# A minibinder against pyridoxamine 5'-phosphate oxidase, edit by edit

The binder covers a patch of alphaproteobacterial pyridoxamine 5'-phosphate oxidase made up of a helical face, a loop containing two prolines, and the neighbouring strands. Everything said here about structures and binding outcomes comes from computed predictions, not measurements.

Target sequence: MSESMKGEIAEILRAGNDLTIATLRADGAPQATTVSYVSDGLDIFFGCAADSPKAQNLARDPRVSLTVNLPYEDWGQIRGVSLFGRARRITDVDELARVGALFVAKFPQIGDALPSDPNVMALFCITPEVVSVLDYRKGFGHTELVTL

Starting 75-residue minibinder: SFPAEMFRRVRGKPAEEALRIILREVREVKASPEANTPEGKSKLTLLQWLGLMLASLNDSPATKALFEEIRRSAQ

Folding the sequences together gives this model.
Amino acid sequence: MSESMKGEIAEILRAGNDLTIATLRADGAPQATTVSYVSDGLDIFFGCAADSPKAQNLARDPRVSLTVNLPYEDWGQIRGVSLFGRARRITDVDELARVGALFVAKFPQIGDALPSDPNVMALFCITPEVVSVLDYRKGFGHTELVTL
Amino acid sequence: SFPAEMFRRVRGKPAEEALRIILREVREVKASPEANTPEGKSKLTLLQWLGLMLASLNDSPATKALFEEIRRSAQ
């Protein structure tokens, strides 16, 4: 069961192109933003401006919640995840290279979109801890909770 | 693999030195028969990505200048 559900989570993450992530502001309020991402199994990677509110929020508190929602034509095909996890900034060169290869493979156009100012980017790894898997193919409102 | 080879070559080095290694590899790929192939373009994109990340983590006039040259050379 748990191994099968890990496969379902990984497939939803592989299929999606962007996620919406909630981070915690200094005053404790949530801030939600949408970013492009790549994944490797259950690990999720995204980049953002290094001086952005979300990067500052994550430096202060690594806790995140996020959703990935796959496109659908009708409600019977709704699929996605809503999860809690923790983010860490990637600073290791080996890890940067590996994640870069994942981004180039998923988004070949990224070469044309790279910023000219190098001081603007930070890269993060999110490790999920609790995942709610939405799959309306199994019934309207069907969700399944997975603790990792 | 090319990503694995690149990180072995830059691992543990100061950012300026790592960026110069990346710049040399960009120039080698551009001078090679693969420059305009999908494989060569993928290498050039990865090299620009790694350069961007190293420069952003080690912000200085020198690392900015090296990244700018990496971008221009990979064009």

At the start, binder helix 3 runs across this patch, with Trp49 against target Gly100, Phe103, Ile110, Leu114 and Leu123. Helix 1 lies along the target helix from Val93 to Ala101, and helix 4 meets the target loop at Ser116 and Pro118. Each design is made from the current lead, initially this starting sequence, and ranked against it.

## Design 1: P3M/L52W

Relative to the current lead, P3M/L52W probably binds worse. Binder Pro3 in helix 1 ordinarily rests on target Ala101, and Leu52 in helix 3 on target Pro115 and Pro118. The variant cannot be placed reliably. A rigid indole may fit poorly against those prolines, but either edit could be responsible.

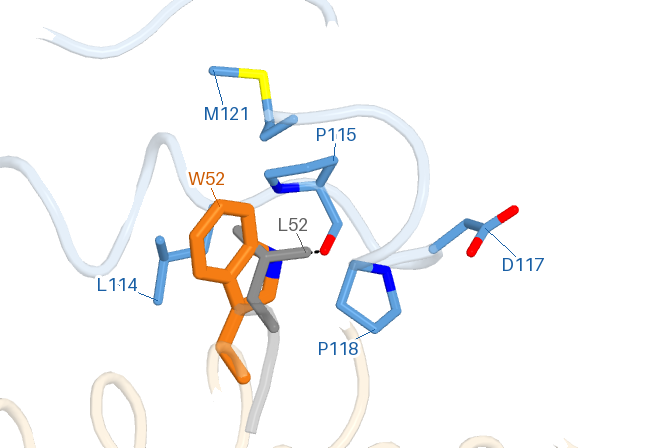
L52W, with the old side chain in gray, the new one in orange, and target residues including Pro115 and Pro118 in blue. These views use one predicted model apiece and draw its polar contacts as dashes; only those that persist from model to model count as bonds in the text.

## Design 2: F7Y/L52E

With F7Y/L52E on the binder, predicted binding goes down. The lead's Phe7, in helix 1, lies against target Asp94 and Ala97, but the variant has no dependable binding mode to compare. Putting a carboxylate at binder position 52, beside two nonpolar target prolines, is plausibly costly, although the tyrosine may contribute.

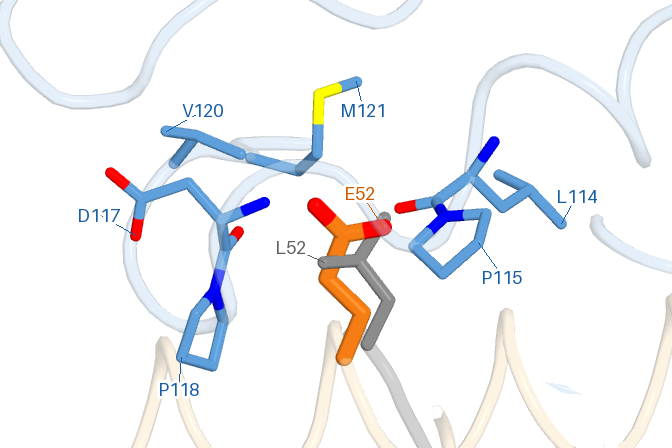
L52E beside target Leu114, Pro115, Asp117 and Pro118.

## Design 3: T45A/L52Y

T45A/L52Y appears to leave modelled binding about the same, and neither edit is kept. In helix 3, Ala45 retains the threonine's contact with target Val104 but loses Gly111. Tyr52 keeps both target prolines, adds Leu114 and Met121, and hydrogen-bonds to the backbone of Asp117 and Met121. Meanwhile binder Met53 loses target Met121, so gains and losses may cancel.

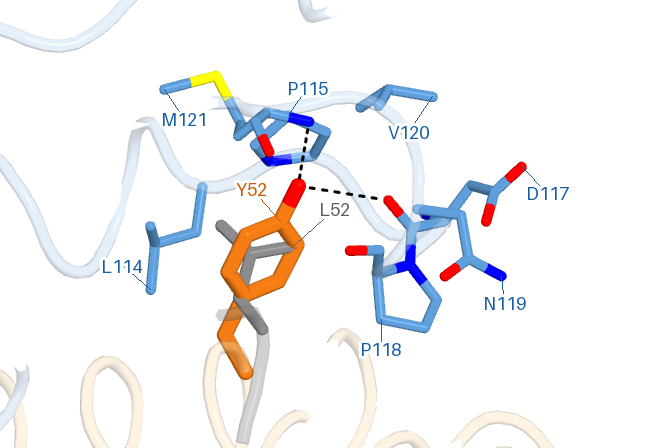
L52Y with target Pro115, Asp117, Pro118 and Met121.

## Design 4: K64L/F67Q

The K64L/F67Q mutant is expected to bind much as the current lead does, so the lead stands. In helix 4, Leu64 touches target Pro118 as the lysine did, while Gln67 only grazes Ser116 and Pro118, where the phenyl ring sat. Binder Ser56 also loses its hydrogen bond to the target's Pro118 backbone. This flank seems fairly tolerant.

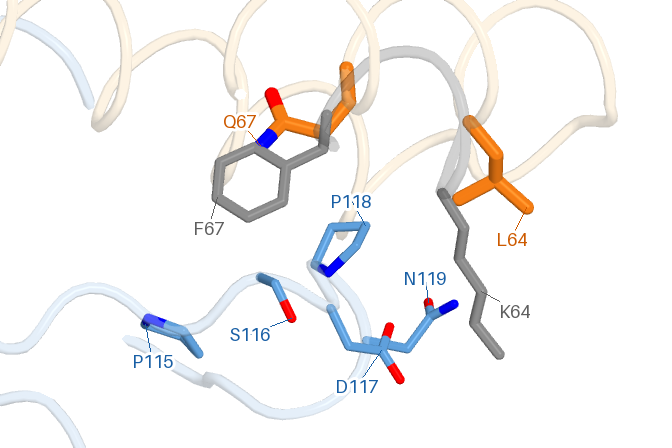
K64L/F67Q near target Ser116, Asp117 and Pro118.

## Design 5: F7N/S56I

The F7N/S56I variant's predicted affinity is seemingly lower than the current lead's, and no convincing complex emerges. Binder Ser56, in helix 3, hydrogen-bonds to the backbone of target Pro118 and Met121, which isoleucine's side chain cannot do. Asn7 simultaneously removes the ring lying on target Asp94 and Ala97, so the two effects cannot be separated.

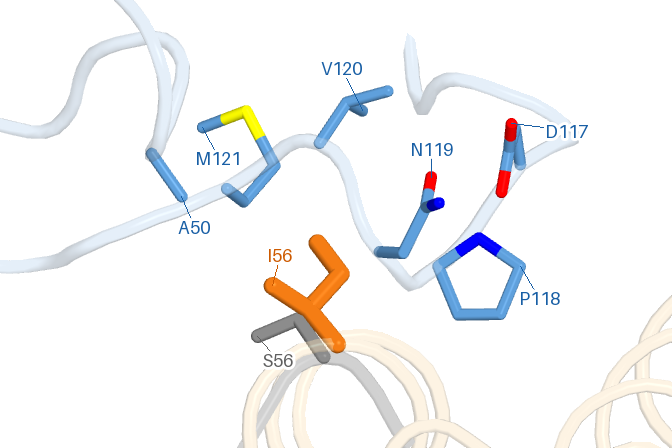
S56I, laid onto the earlier design's pose, with target Pro118, Asn119, Val120 and Met121.

## Design 6: L46F/W49F

Engagement of the target by the L46F/W49F variant is predicted to intensify, and it becomes the current lead. Both edits sit in helix 3. Phe46 keeps the leucine's contacts with target Gly100 and Ala101 and extends to Ala97. Phe49 holds target Gly100, Phe103, Ile110 and Leu123, giving up Leu114. Flat rings may suit a helical face built from such small residues, and phenylalanine brings no polar indole nitrogen into the hydrophobic cluster. The credit belongs to the pair.

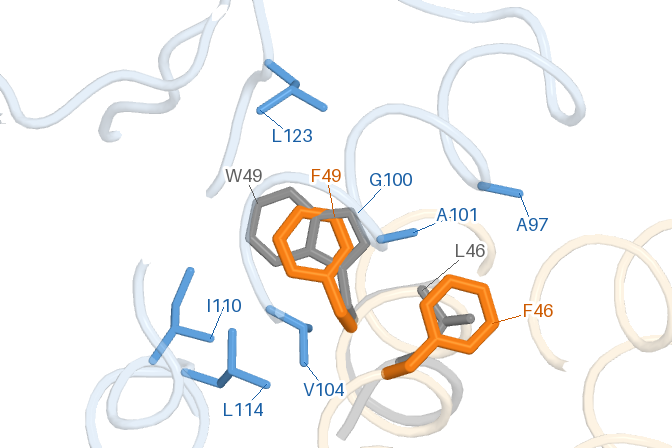
L46F/W49F against target Ala97, Gly100, Ala101, Ile110 and Leu123.

## Design 7: A55V/S56M

Compared with the new lead, A55V/S56M is predicted to bind far worse. Binder Ala55 and Ser56 both sit against target Pro118, and with both enlarged the binder's position becomes uncertain. The likely reading is that this end of helix 3 approaches the loop too closely for the extra bulk.

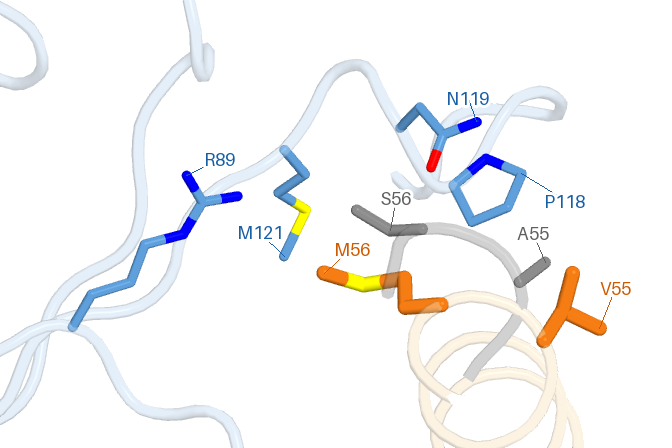
A55V/S56M near target Arg89, Pro118, Asn119 and Met121.

## Design 8: L57K

L57K on the binder sends computed binding down. Leu57, late in helix 3, lies against target Thr91 and Leu96. Lysine keeps both and adds a hydrogen bond to the Thr91 backbone. Binder Arg71 trades target Ser116 for backbone hydrogen bonds to Leu114 and Pro115, while binder Phe46 loses Ala97. The new bonds may not repay the cost of bringing a charge beside a target leucine.

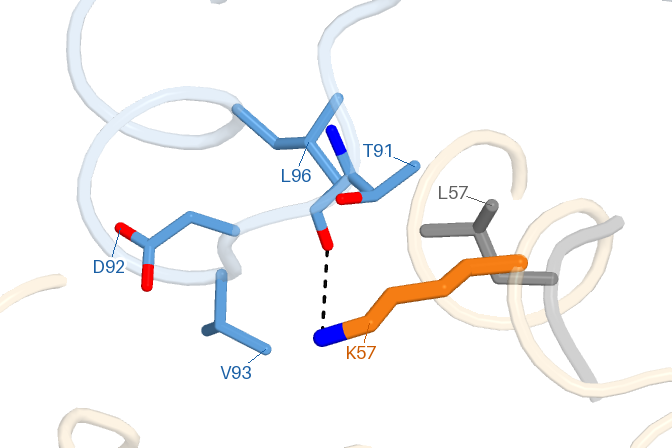
L57K alongside target Thr91, Asp92, Val93 and Leu96.

## Design 9: T45F/L50R

T45F/L50R appears to impair modelled binding severely, leaving no trustworthy placement. In the lead's helix 3, Thr45 touches target Val104 and Leu50 touches Ala97. Both a bulky ring and a buried charge could disrupt this close meeting of helices.

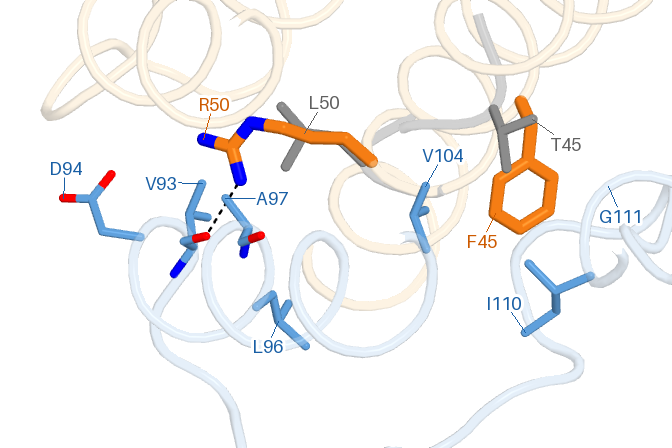
T45F/L50R with target Leu96, Ala97, Val104 and Ile110.

## Design 10: F7Y/L57K

The F7Y/L57K mutant is expected to bind less avidly than the current lead. Tyr7 keeps target Asp94 and exchanges Val93 for Ala97 and Arg98. Lys57 again hydrogen-bonds to the target's Thr91 backbone, and touches Asp92 and Val93 as well as Thr91 and Leu96. The wider contacts do not explain the decline, but L57K is already unfavorable alone, so the tyrosine need not be at fault.

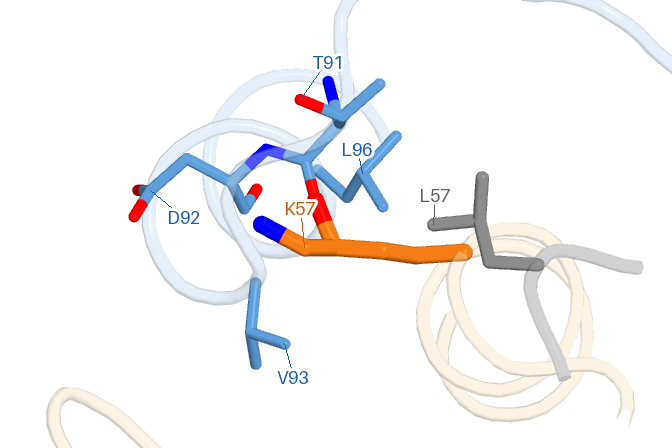
L57K beside target Thr91, Asp92, Val93 and Leu96.

## Design 11: L54M

Seemingly, the L54M variant's computed affinity is lower than the current lead's. Either side chain at this helix 3 position touches target Val93, and the only contact lost is between binder Phe46 and target Ala97. Methionine's flexibility may loosen the packing, though the contacts offer little explanation.

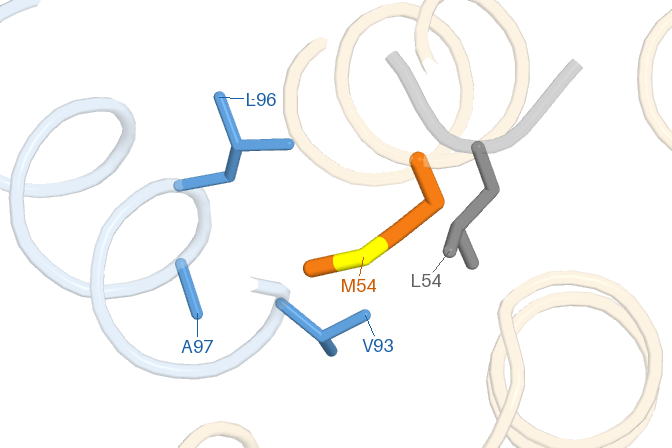
L54M near target Val93, Leu96 and Ala97.

## Design 12: T45A/D59P

Predicted engagement by the T45A/D59P variant intensifies greatly, and both edits join the current lead. Ala45 still touches target Val104. Pro59, in the loop after helix 3, gives up the aspartate's hydrogen bond to target Asn119 and only brushes that residue.

Elsewhere, binder Leu52 gains target Leu114, and binder Arg71 leaves Ser116 to hydrogen-bond to the backbone of Gly111 and Leu114. Binder Leu54 and Ser56 lose target Val93 and Pro118, respectively. Alanine may steady the helix while proline stiffens the loop. The earlier neutral result with T45A points toward the proline, but neither edit is tested alone.

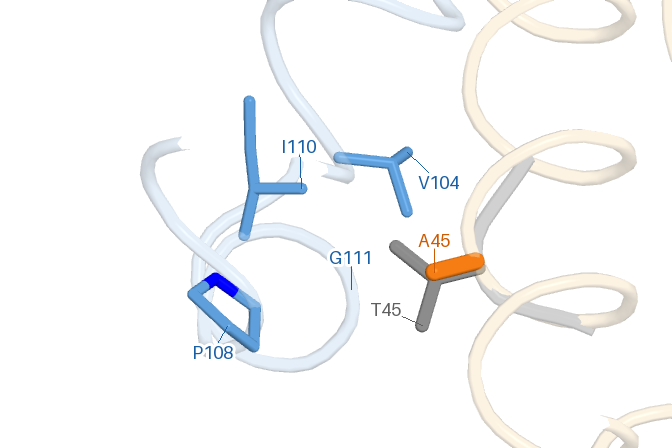
T45A with target Val104, Pro108, Ile110 and Gly111.

## Design 13: V10L/L52W

Relative to the current lead, V10L/L52W probably binds far worse, and the prediction settles on no clear complex. In the lead, Val10 of helix 1 scarcely reaches target Val93, whereas Leu52 nestles among Leu114, Pro115, Pro118 and Met121. Tryptophan at 52 has now accompanied two declines. Since tyrosine is tolerated in Design 3, the indole's size or shape is a likelier problem than aromaticity, though Leu10 may share the blame.

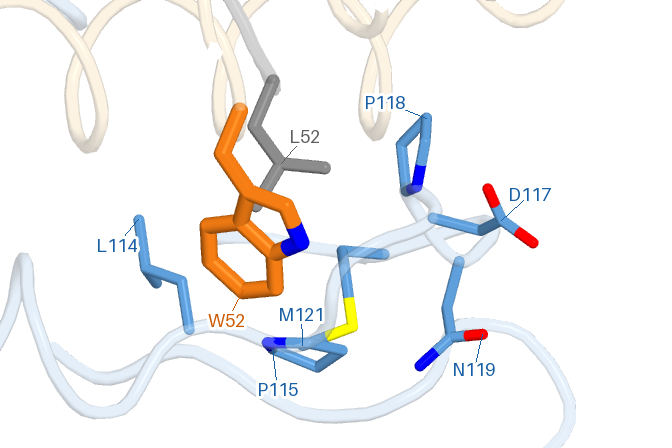
L52W among target Leu114, Pro115, Pro118 and Met121.

## Design 14: F7I

With F7I on the binder, predicted binding rises sharply, and the edit is carried forward. Ile7 keeps target Asp94 and contacts Ala97 instead of Val93. Binder Arg11, in the loop after helix 1, regains the salt bridge to target Asp94 seen at the start, while binder Leu50 loses Leu96. This gain belongs to a single edit, perhaps because a more compact nonpolar side chain lets the charged pair close up.

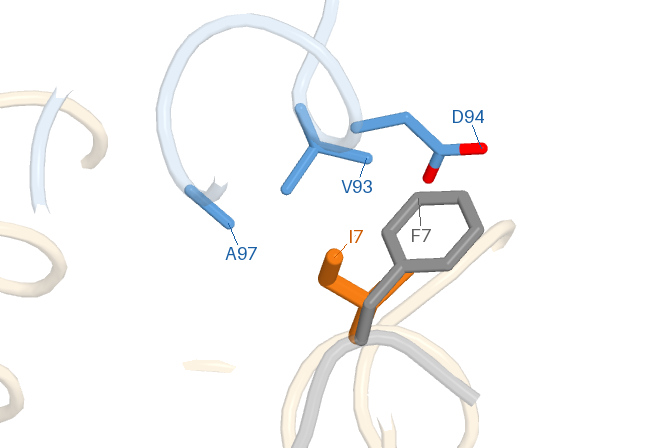
F7I against target Val93, Asp94 and Ala97.

## Design 15: Q48Y/F49L

Q48Y/F49L appears to weaken modelled binding drastically. In helix 3, Gln48 only skims target Gly111 and Leu114, whereas Tyr48 leans on Leu114 and hydrogen-bonds to the Pro115 backbone. Leu49, however, keeps only target Gly100, losing Phe103, Ile110, Leu114 and Leu123. Binder Arg71 also lets go of Gly111 and Leu114 and returns to Ser116. An underfilled hydrophobic cluster is the natural suspect, but the tyrosine may also displace the arginine.

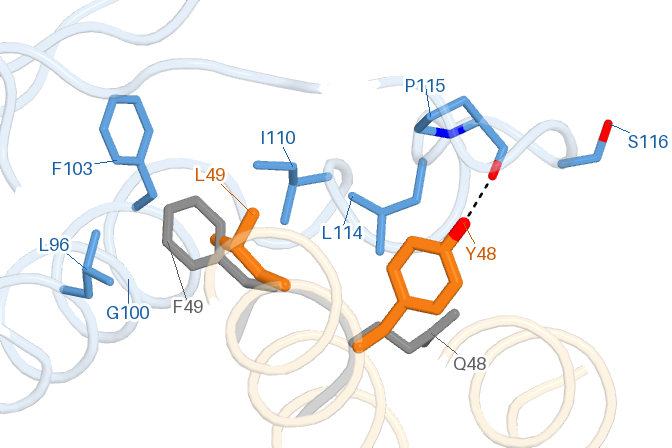
Q48Y/F49L with target Gly100, Phe103, Ile110, Leu114 and Pro115.

## Design 16: I7A/E68R

The I7A/E68R mutant should, by prediction, bind more avidly than the current lead, and it takes over. Ala7 keeps target Asp94 but loses Ala97. In helix 4, Glu68 has no stable partner on the target, while Arg68 reaches Pro118. Swapping a negative charge for a positive one may also suit a loop carrying Asp117.

Binder Arg11 gains target Val93, Pro59 gains target Val120, and Arg71 adds a hydrogen bond to the target's Pro115 backbone. Binder Phe46, Leu50 and Met53 lose Ala101, Ala97 and Met121, respectively. Neither edit can be credited separately.

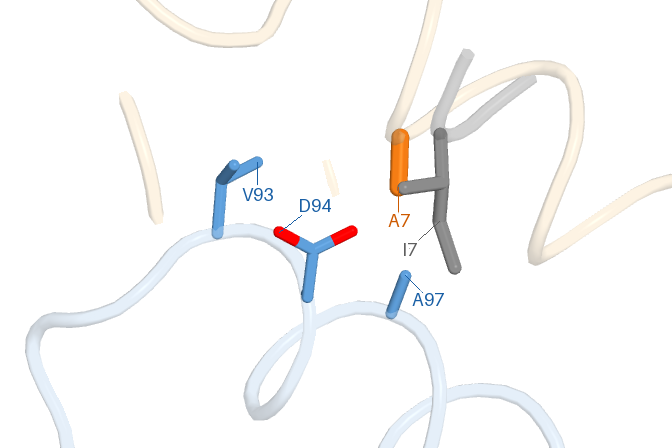
I7A beside target Val93, Asp94 and Ala97.

## Design 17: R71K

The R71K variant's predicted affinity seems about the same as the current lead's, so arginine stays. From helix 4, lysine preserves the backbone hydrogen bonds to target Gly111 and Leu114, drops the one to Pro115, and lies along Leu114, Pro115 and Ser116. Binder Gln48, Leu52 and Met53 gain contacts, while Ser56 loses its bond to the target's Asn119 backbone. Either long cationic side chain apparently serves these carbonyls.

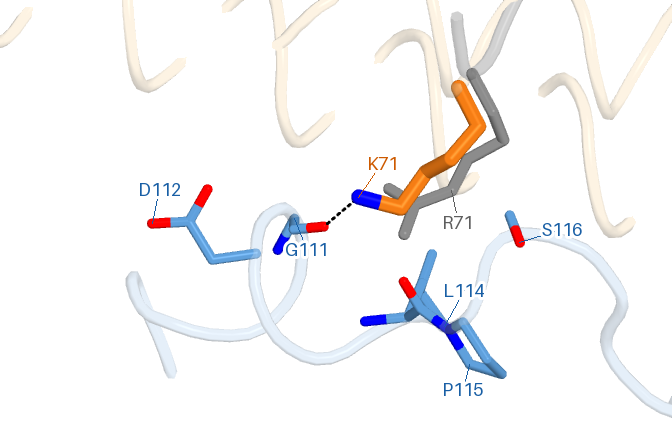
R71K with target Gly111, Leu114, Pro115 and Ser116.

## Design 18: F46V

Modelled engagement by the F46V variant persists essentially unchanged, and the lead keeps Phe46. Valine contacts target Ala101 and Val104 in place of Ala97 and Gly100. Binder Pro3 and Leu50 pick up Ala97, which may compensate for the missing ring. Leu50 also reaches target Leu96, while binder Arg68 loses Pro118.

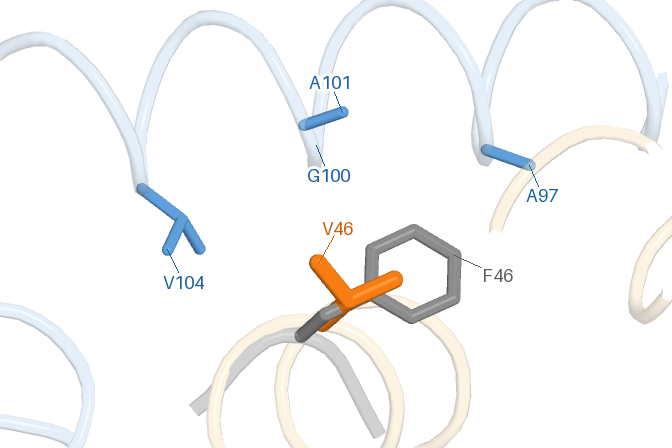
F46V over target Ala97, Gly100, Ala101 and Val104.

## Design 19: A55V/S56M

Against the current lead, A55V/S56M is again predicted to bind far worse. Position 55 now makes no lasting target contact as either alanine or valine. Ser56 hydrogen-bonds to the backbone of target Asn119 and Met121 and touches Val120, whereas Met56 merely rests on Met121 and Ala122. Binder Pro59 loses Val120 too. Losing the hydroxyl is the most plausible cause, although valine is also a poorer helix former than alanine.

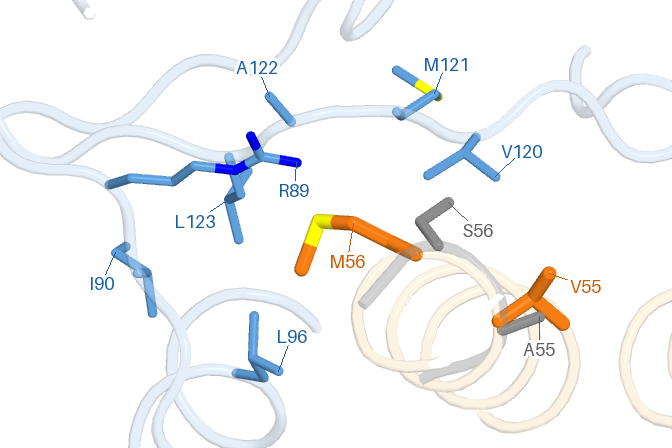
A55V/S56M near target Val120, Met121, Ala122 and Leu123.

## The resulting binder and what the target wants

The best design overall is Design 16, which carries F7A/T45A/L46F/W49F/D59P/E68R. It is predicted to bind far better than the start, and its interface is modelled with confidence.

Final sequence: SFPAEMARRVRGKPAEEALRIILREVREVKASPEANTPEGKSKLAFLQFLGLMLASLNPSPATKALFREIRRSAQ

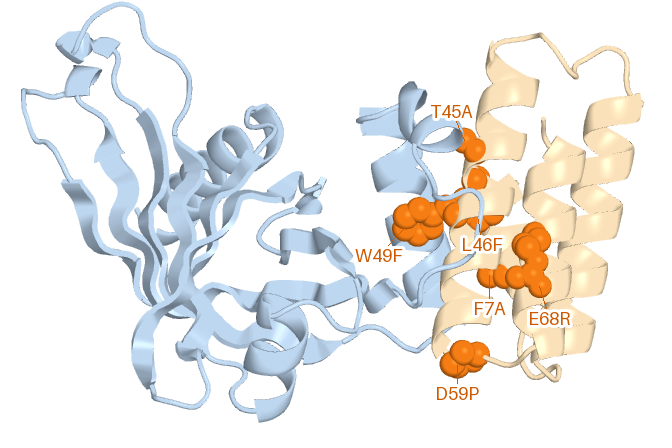
The whole final complex, with the target in pale blue, the binder in pale orange, and side chains that differ from the start as orange spheres.

The predictions favor a largely nonpolar face on binder helix 3, centred on Phe49 against target Gly100, Phe103, Ile110 and Leu123. Around it they favor a small residue at binder position 45, phenylalanine or valine at 46, and leucines at 52, 54 and 57, with tyrosine apparently acceptable at 52. Binder Met53, never varied, covers target Leu96 and Leu123.

The favored polar contacts go mostly to the target's backbone, from a small hydroxyl at binder position 56 and arginine or lysine at 71. On the opposite flank, a compact nonpolar residue at 7 accompanies the salt bridge from binder Arg11 to target Asp94. Binder Pro59 and Arg68 are favored too, though each only as half of a pair.

The predictions argue directly against lysine at 57 and methionine at 54. On the evidence of paired edits, they also discourage shrinking Phe49 to leucine, replacing Ser56 with a larger hydrophobic residue, placing tryptophan or glutamate at 52, and combining bulk at 45 with charge at 50.